Q: The target is a rhodanese domain-containing protein from Chytriomycetaceae.

Target sequence: MWSSQSAPTLEPEELADWMRDPSKKPNVDYLVVDVRDEDFIGGHISKALNVPSKDFHKDPSSFAAQLAAPKKVVFHCALSQVRGPKAANAYLRDVVAATGSNQQVYVLQGGFTSWQLRYGKDASLTENYDEELWKHNY

Starting minibinder: QLRKIIMSYYFRLFQRALENGDYERFDRLMEDFMEDFGGYEDDDEDDEFRAFLIKVKRLYKLSQ

A model of the two together, with the target as the first chain:
Amino acid sequence: MWSSQSAPTLEPEELADWMRDPSKKPNVDYLVVDVRDEDFIGGHISKALNVPSKDFHKDPSSFAAQLAAPKKVVFHCALSQVRGPKAANAYLRDVVAATGSNQQVYVLQGGFTSWQLRYGKDASLTENYDEELWKHNY
Amino acid sequence: QLRKIIMSYYFRLFQRALENGDYERFDRLMEDFMEDFGGYEDDDEDDEFRAFLIKVKRLYKLSQ
């Protein structure tokens, strides 16, 4: 059995292709796990499960049953720089490697920030989008 | 580009929390922001990050 210490990245466009493919079903073929904490605001990827990173890291293995069904699990946070990769890699170690699962684990590149730039206004791909919150006027 | 977008997003969240007097929420949002931004290693962007934190600090002081 071969295991990886680091989850590879997945481009937003690839995830969107999966979600638009009628042969692929959420929580069967893929599941998006959004690990944003207090910043889980302003929209999320359609049918994503929010598992706040602070809760996840208390005991990553306790989420094994909840996340076991899909063939592919995609973790992300706001930017996928720290919290997303950290959660994905903990899941790889504590769940996938520990149980010998065949699940593929990914990090969504650029997190929800990158996703919303292209897909925020697409109601089939993004839920509860708050466009005003994401408008750049900094 | 993504840095500027996410900074604007967090600034609005900080603003909302402080307008509501919810300083615990402000602190938790700051933890989320700092954890993700601590992953950036580009020295050219340090000045922008520092300037942003100065703006947030001023926003906090004005809310007192």
């Amino acid at each position: 059995m071969w295991s990886s210490q680091s989850a590879p990245t997945l481009e937003p466009e690839e995830l969107a292709d999966w979600m638009r493919d009628p042969s692929k079903k959420p929580n069967v073929d893929y599941l998006v796990v959004d690990v944003r904490d207090e910043d889980f605001i302003g929209g999320h990827i359609s049918k994503a499960l929010n598992v706040p990173s602070k809760d996840f890291h208390k005991d990553p293995s306790s989420f094994a049953a909840q996340l076991a069904a899909p063939k592919k699990v995609v973790f992300h946070c706001a930017l996928s720089q720290v919290r997303g990769p950290k959660a994905a890699n903990a899941y790889l170690r504590d769940v996938v490697a520990a149980t010998g699962s065949n699940q593929q684990v990914y990090v969504l590149q650029g997190g929800f920030t990158s996703w919303q730039l292209r897909y925020g206004k697409d109601a089939s791909l993004t839920e509860n989008y708050d466009e005003e919150l994401w408008k750049h006027n900094y | 580009q993504l840095r500027k977008i996410i900074m604007s997003y967090y600034f609005r969240l900080f603003q909302r929390a402080l307008e509501n007097g919810d300083y615990e929420r402000f602190d938790r949002l700051m933890e989320d922001f700092m954890e993700d931004f601590g992953g950036y290693e580009d020295d050219d962007e340090d000045d922008e990050f520092r300037a942003f934190l100065i703006k947030v600090k001023r926003l906090y002081k004005l809310s007192q």

A: No binder here has been made or tested; all structures and binding outcomes are predictions.

Q: In the first trial, is predicted binding up, down or flat after L13M + D36P?

A: Far down. In the binder's first helix, Met13 keeps leucine's contacts with the target's Asp39, Ile41 and Leu133. In its second, Pro36 meets target Leu79 but loses aspartate's salt bridge and hydrogen bond to target Arg83. Proline may also distort the helix, though either edit could be responsible. The starting design remains the incumbent.

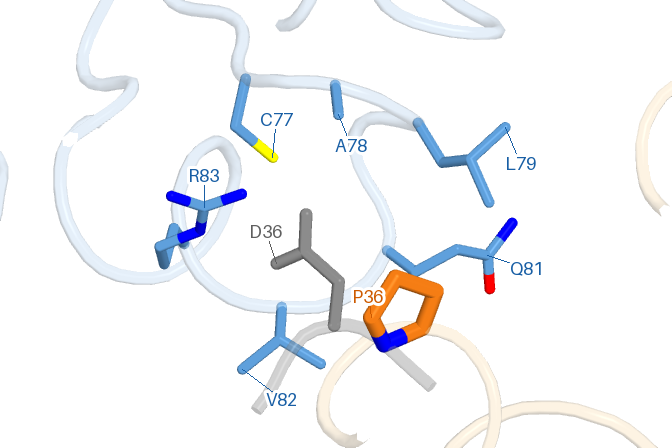
D36P near target Leu79, Val82 and Arg83, with the old side chain gray, the new one orange and target residues blue. These views use one predicted model apiece and draw its polar contacts as dashes; the text goes by what most predictions agree on, which may be fewer bonds.

Q: Does I6M + R25N make a better or a worse binder?

A: A worse one, as modelled. The binder's Ile6 rests against target Leu79 and Trp134; methionine reaches Ala78 but leaves Trp134. Binder Asn25, shorter and uncharged, cannot keep arginine's salt bridge to target Glu38. Both losses may matter.

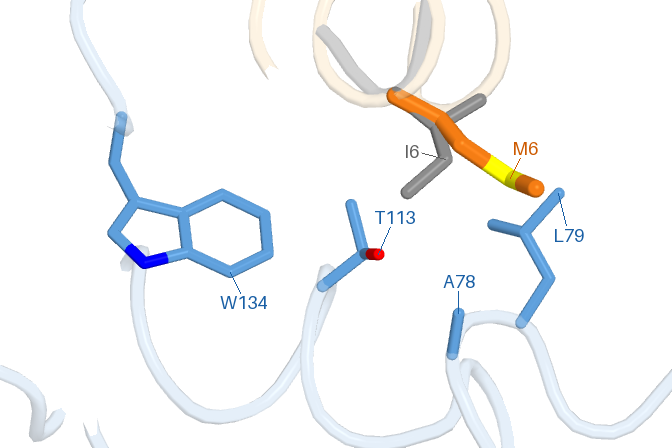
I6M beside target Ala78, Leu79 and Trp134.

Q: How does R12E + L29A look for binding?

A: Very poor: predicted binding falls sharply, and the binder has no reliable placement. In the incumbent, Arg12 lies against target Leu133 and hydrogen-bonds to Lys135 and Asn137, while binder Leu29 covers target Glu38 and Asp39. Glutamate may be unwelcome near the target's Glu132, and alanine offers less packing surface, but both explanations are conjecture.

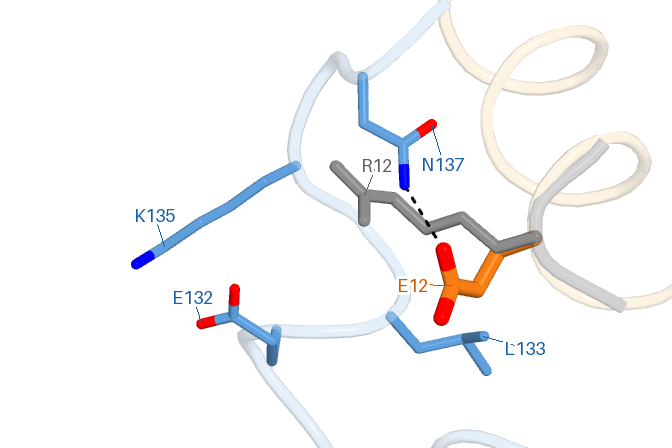
R12E with target Glu132, Leu133, Lys135 and Asn137.

Q: Would I regret ordering E48R + K55E?

A: Not really; expected binding is about the same. Both positions, in the binder's third helix, only graze target Tyr138, and neither replacement holds a contact. Binder Ser8 and Phe52 also lose their packing on that tyrosine, suggesting this edge is forgiving. The incumbent stays.

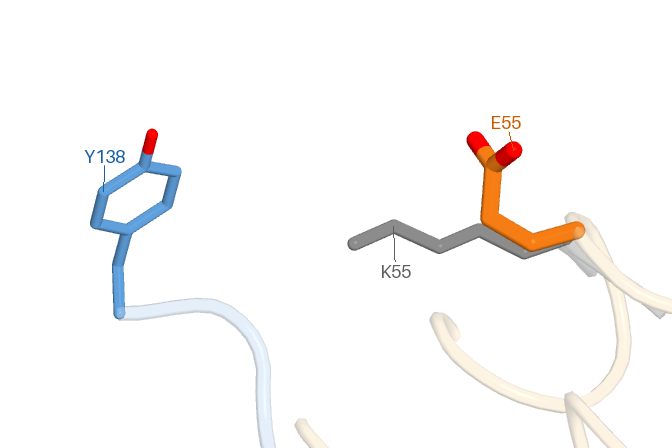
K55E near target Tyr138.

Q: Does L2F + L13M improve affinity?

A: No, predicted affinity drops steeply. Binder Phe2 keeps leucine's contacts with target Thr113 and Ser114 and adds Leu79 and Leu117. However, binder Met13 loses target Leu133, and binder Ile6 loses target Trp134. The larger ring may displace the helix, but L13M now features in two large losses, so it is also suspect.

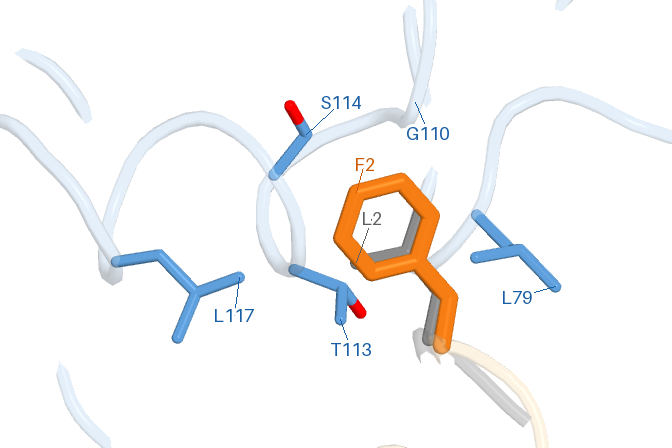
L2F among target Leu79, Thr113, Ser114 and Leu117.

Q: What's the likely effect of S8Q + Y9G?

A: Likely a large loss, with no dependable model of the complex. The incumbent's Ser8 hydrogen-bonds to the target's Lys135 backbone. Its Tyr9 lies against target Leu133 and Trp134 and bonds to the backbone of Asp39 and Ile41. Glycine removes that whole side chain and favors helices poorly, a plausible cause, although Gln8 may contribute.

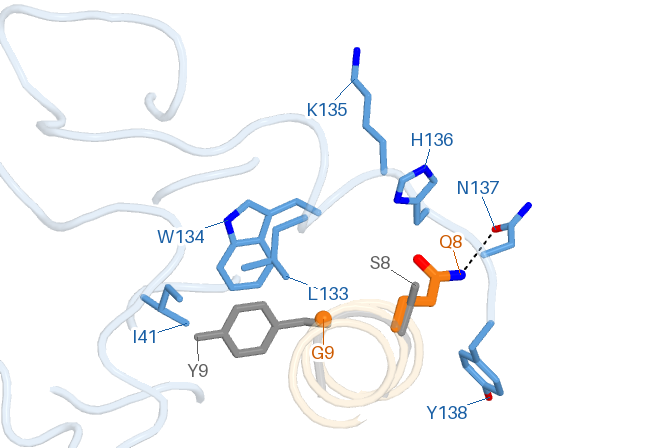
S8Q + Y9G with target Ile41, Leu133, Trp134 and Lys135.

Q: Up, down or flat after Y9R + Y10S?

A: Flat, by prediction, so neither edit is kept. Binder Arg9 still packs against target Leu133 and Trp134, and trades the backbone bonds for a salt bridge to Asp39, despite the target's positive Arg36 nearby. Binder Ser10 gives up tyrosine's hydrogen bonds to target Asp39 and Arg83. The new bridge may offset those losses.

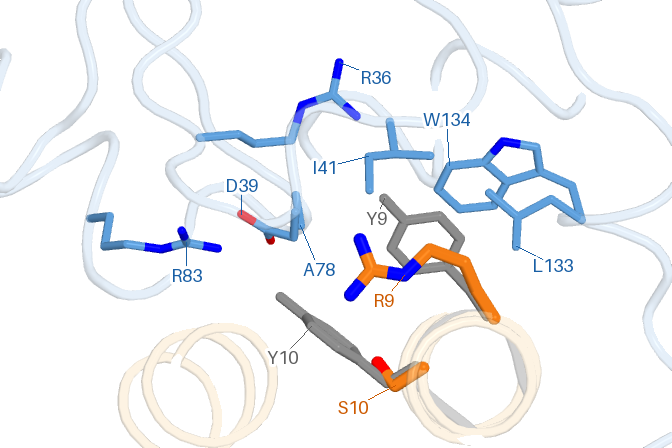
Y9R + Y10S around target Arg36, Asp39, Arg83, Leu133 and Trp134.

Q: Is the binder better or worse with I6L + S8P?

A: Worse, in the prediction. Binder Leu6 retains target Leu79 and Trp134 and adds Ala78. Binder Pro8 touches target His136, but loses serine's bond to Lys135 and its contact with Tyr138. Proline lacks the backbone hydrogen a helix needs, making it the likelier culprit.

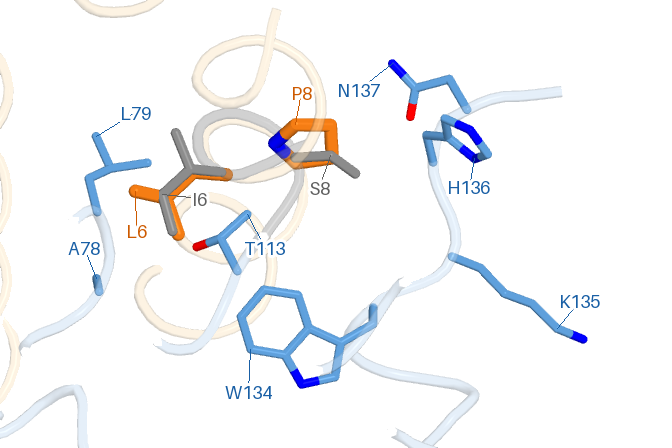
I6L + S8P beside target Ala78, Leu79, Trp134, Lys135 and His136.

Q: How does Y9I + F52K look?

A: Poor; modelled binding deteriorates greatly. Binder Ile9 keeps target Leu133 and Trp134 but cannot make tyrosine's hydrogen bonds, and binder Leu13 slips off Leu133. Binder Lys52 hardly reaches target Tyr138, where phenylalanine packs. Isoleucine's branching near the backbone may fit badly, or lysine may unsettle the third helix; the contacts cannot decide.

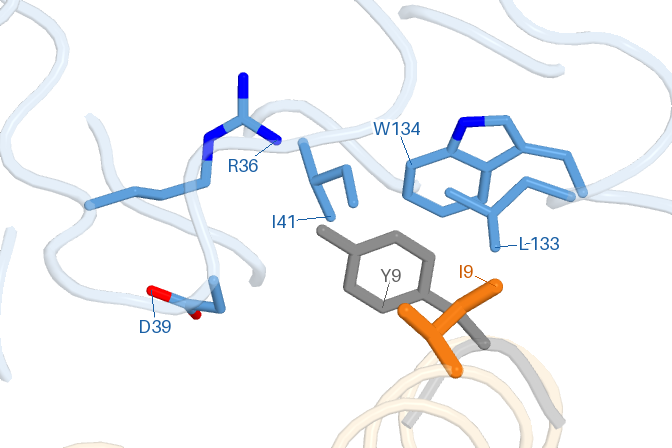
Y9I with target Asp39, Ile41, Leu133 and Trp134.

Q: Is L2N + R28P an order I'd regret?

A: Probably; predicted binding is far worse, and the binder's position becomes uncertain. The incumbent's Leu2 sits on target Thr113 and Ser114, and its Arg28 forms a salt bridge with target Glu38. Asparagine makes the first site polar, while proline removes the charge at the second and may kink its helix.

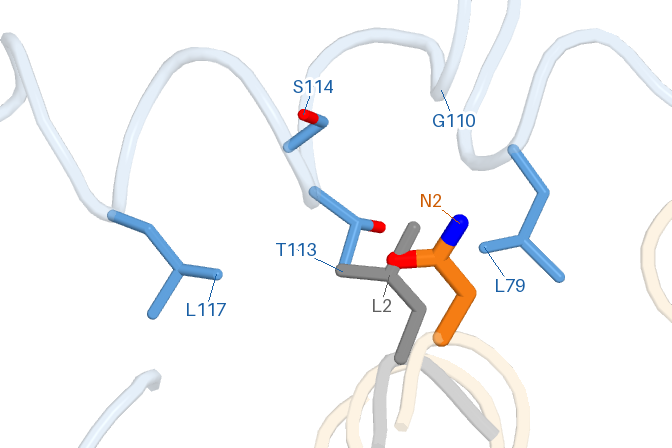
L2N, laid onto the incumbent's pose, near target Thr113 and Ser114.

Q: Does affinity improve with S8G + D32T?

A: Yes, predicted affinity improves, and this becomes the incumbent. Binder Asp32 forms salt bridges with target Lys54 and Arg83, but sits close to the negative Asp37 and Asp39. Neutral Thr32 touches this region only lightly, so relief from repulsion may outweigh the lost bridges. Binder Gly8 gives up the bond to target Lys135, while binder Arg12 gains packing on target His136. Neither edit can be credited alone.

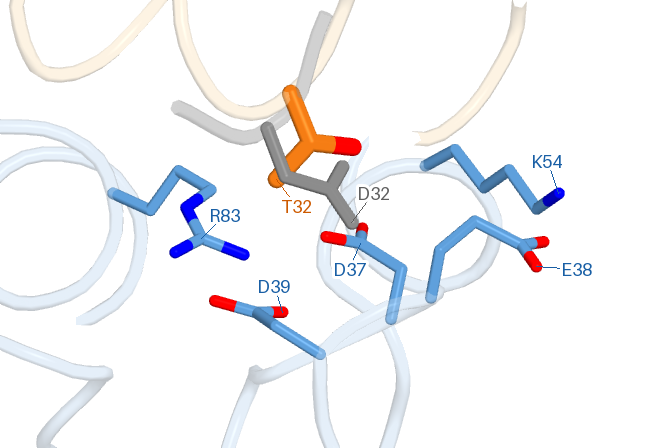
D32T among target Asp37, Glu38, Asp39, Lys54 and Arg83.

Q: What should I expect from Y9L + R12S?

A: Likely no real change from the new incumbent. Binder Leu9 keeps target Leu133 and Trp134 while losing Asp39 and Ile41. Binder Ser12 keeps target His136 but leaves Leu133, and binder Arg16 loses its bridge to target Asp130. Packing from position 9 seems more important than its hydrogen bonds.

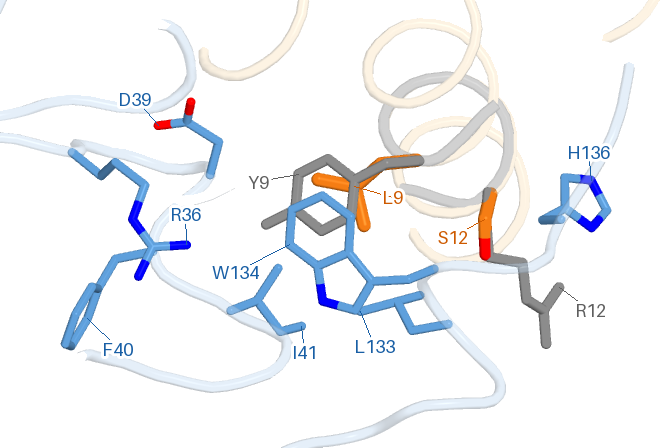
Y9L + R12S with target Asp39, Ile41, Leu133, Trp134 and His136.

Q: Which way does binding go after G8S + Y9L?

A: The prediction is flat, and the incumbent stands. Binder Ser8 adds a hydrogen bond to the target's His136 backbone, and binder Leu9 again holds Leu133 and Trp134. Restoring serine carries no evident cost here, hinting that D32T matters more than S8G in the earlier gain.

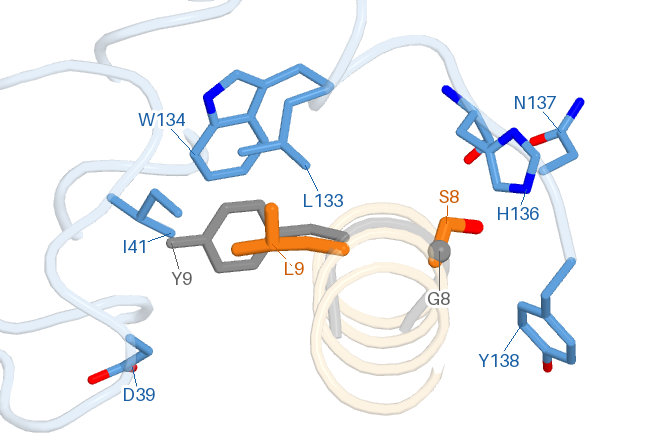
G8S + Y9L beside target Leu133, Trp134 and His136.

Q: Better or worse with L2P + R12T?

A: Neither; computed binding stays comparable. Binder Pro2 only brushes target Leu79, Thr113 and Ser114, where leucine packs. Binder Thr12 keeps target Leu133 but loses His136. Proline is probably tolerated because the start of a helix does not need its backbone hydrogen. Neither edit is adopted.

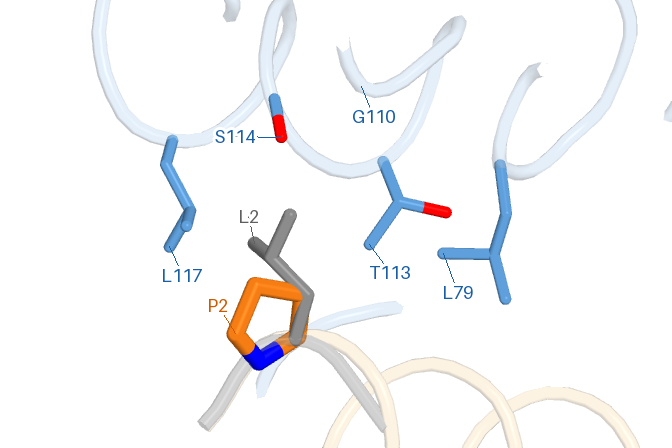
L2P near target Leu79, Thr113 and Ser114.

Q: How does binding look with I6W + K55F?

A: Poor, with a large predicted decline. The incumbent's Ile6 fits against target Ala78, Leu79 and Trp134; tryptophan keeps only Leu79, perhaps being too bulky. Binder Phe55 loses lysine's packing and hydrogen bond with target Tyr138. The earlier tolerance of K55E points toward Trp6, without proving it.

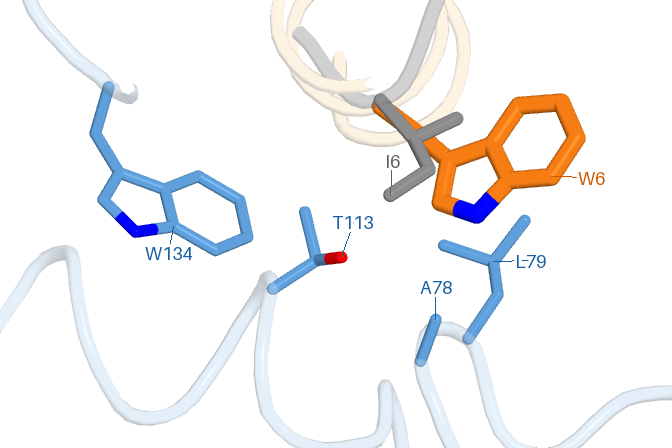
I6W with target Ala78, Leu79 and Trp134.

Q: Would ordering L29V + K55L be a mistake?

A: Not really; predicted binding holds level, leaving the incumbent in place. The shorter binder Val29 scarcely reaches target Glu38, and binder Leu55 lets go of target Tyr138. Binder Arg12 and Arg16 find new contacts around target Glu132, Leu133 and Lys135, which may compensate.

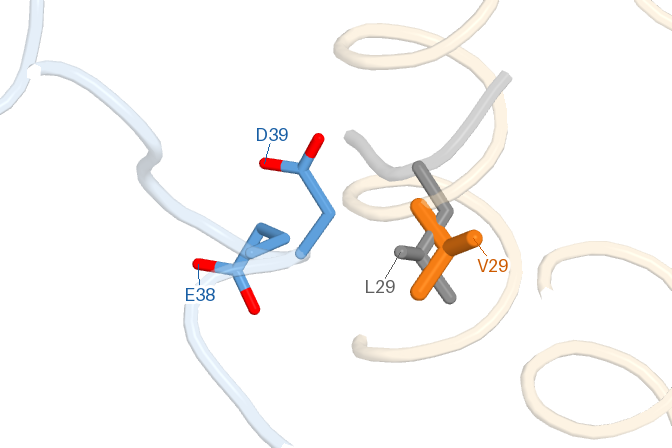
L29V beside target Glu38 and Asp39.

Q: Does I6L + G38S raise affinity?

A: Yes, modelled affinity rises, making this the incumbent. Binder Leu6 touches the same target residues as isoleucine: Ala78, Leu79 and Trp134. Binder Ser38 just brushes target Val82, where glycine has no stable contact. The contacts do not explain the gain. Both replacements suit a helix better than their predecessors, which may help.

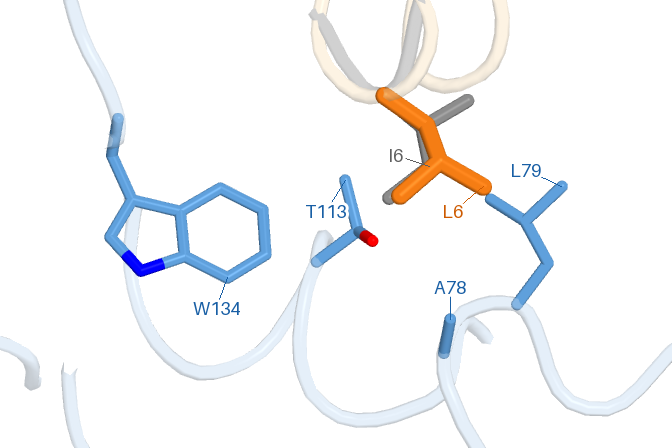
I6L against target Ala78, Leu79 and Trp134.

Q: What is the likely effect of K4R + F52T?

A: Likely a loss, so the incumbent stays. Binder Lys4 only grazes target Tyr138, and arginine holds no contact. Binder Thr52 replaces phenylalanine's packing on Tyr138 with a hydrogen bond, while binder Met7 and Glu48 lose that tyrosine. Since F52K also accompanies a loss, the ring may support the binder's own structure here.

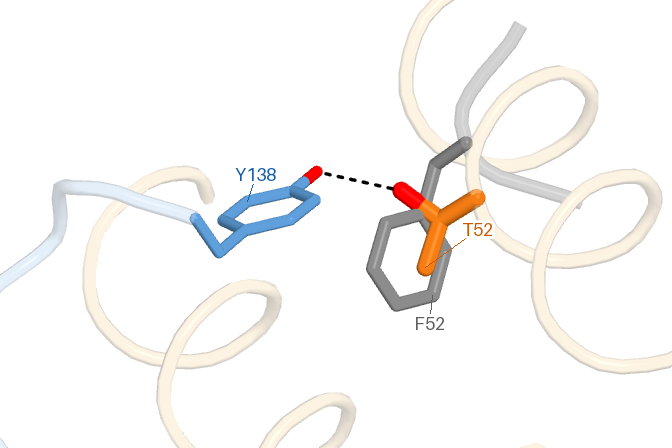
F52T next to target Tyr138.

Q: Which design is best overall?

A: The one carrying I6L + S8G + D32T + G38S, which is predicted to bind better than the start, with a confidently modelled interface.

Final sequence: QLRKILMGYYFRLFQRALENGDYERFDRLMETFMEDFSGYEDDDEDDEFRAFLIKVKRLYKLSQ

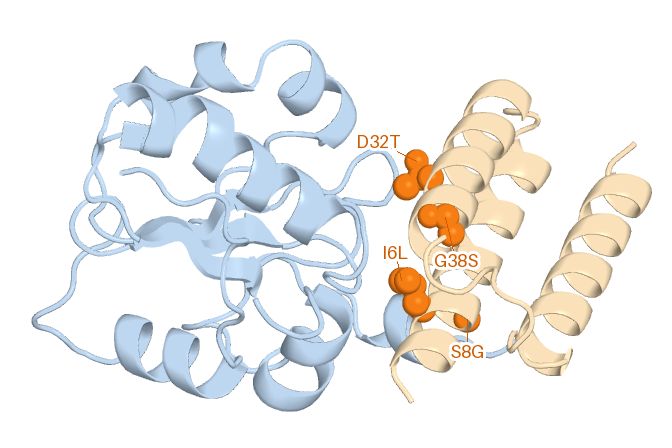
The final complex, with the target pale blue, the binder pale orange and side chains that differ from the start as orange spheres.

Q: What does this target want from a binder?

A: The predictions favor a first helix that lays nonpolar side chains across the target's Leu79, Leu117, Leu133 and Trp134. Binder Ile5, Leu6, Tyr9 and Leu13 carry that surface. Position 6 suits leucine or isoleucine. Position 9 accepts tyrosine, leucine or arginine, while glycine and isoleucine appear only in much weaker predictions, as does methionine at 13.

On the binder's second helix, they favor Arg25 and Arg28 facing target Glu38, neutral threonine at 32 beside the acidic Asp37 to Asp39 loop, and Asp36 paired with target Arg83. On the third, they favor keeping Phe52, whereas position 55 is more permissive.

The modelled results argue against proline inside a helix, tryptophan at 6 and probably negative charge at 12. Extra contacts alone do not ensure a predicted gain, and because every trial pairs two edits, each single-position preference remains an inference.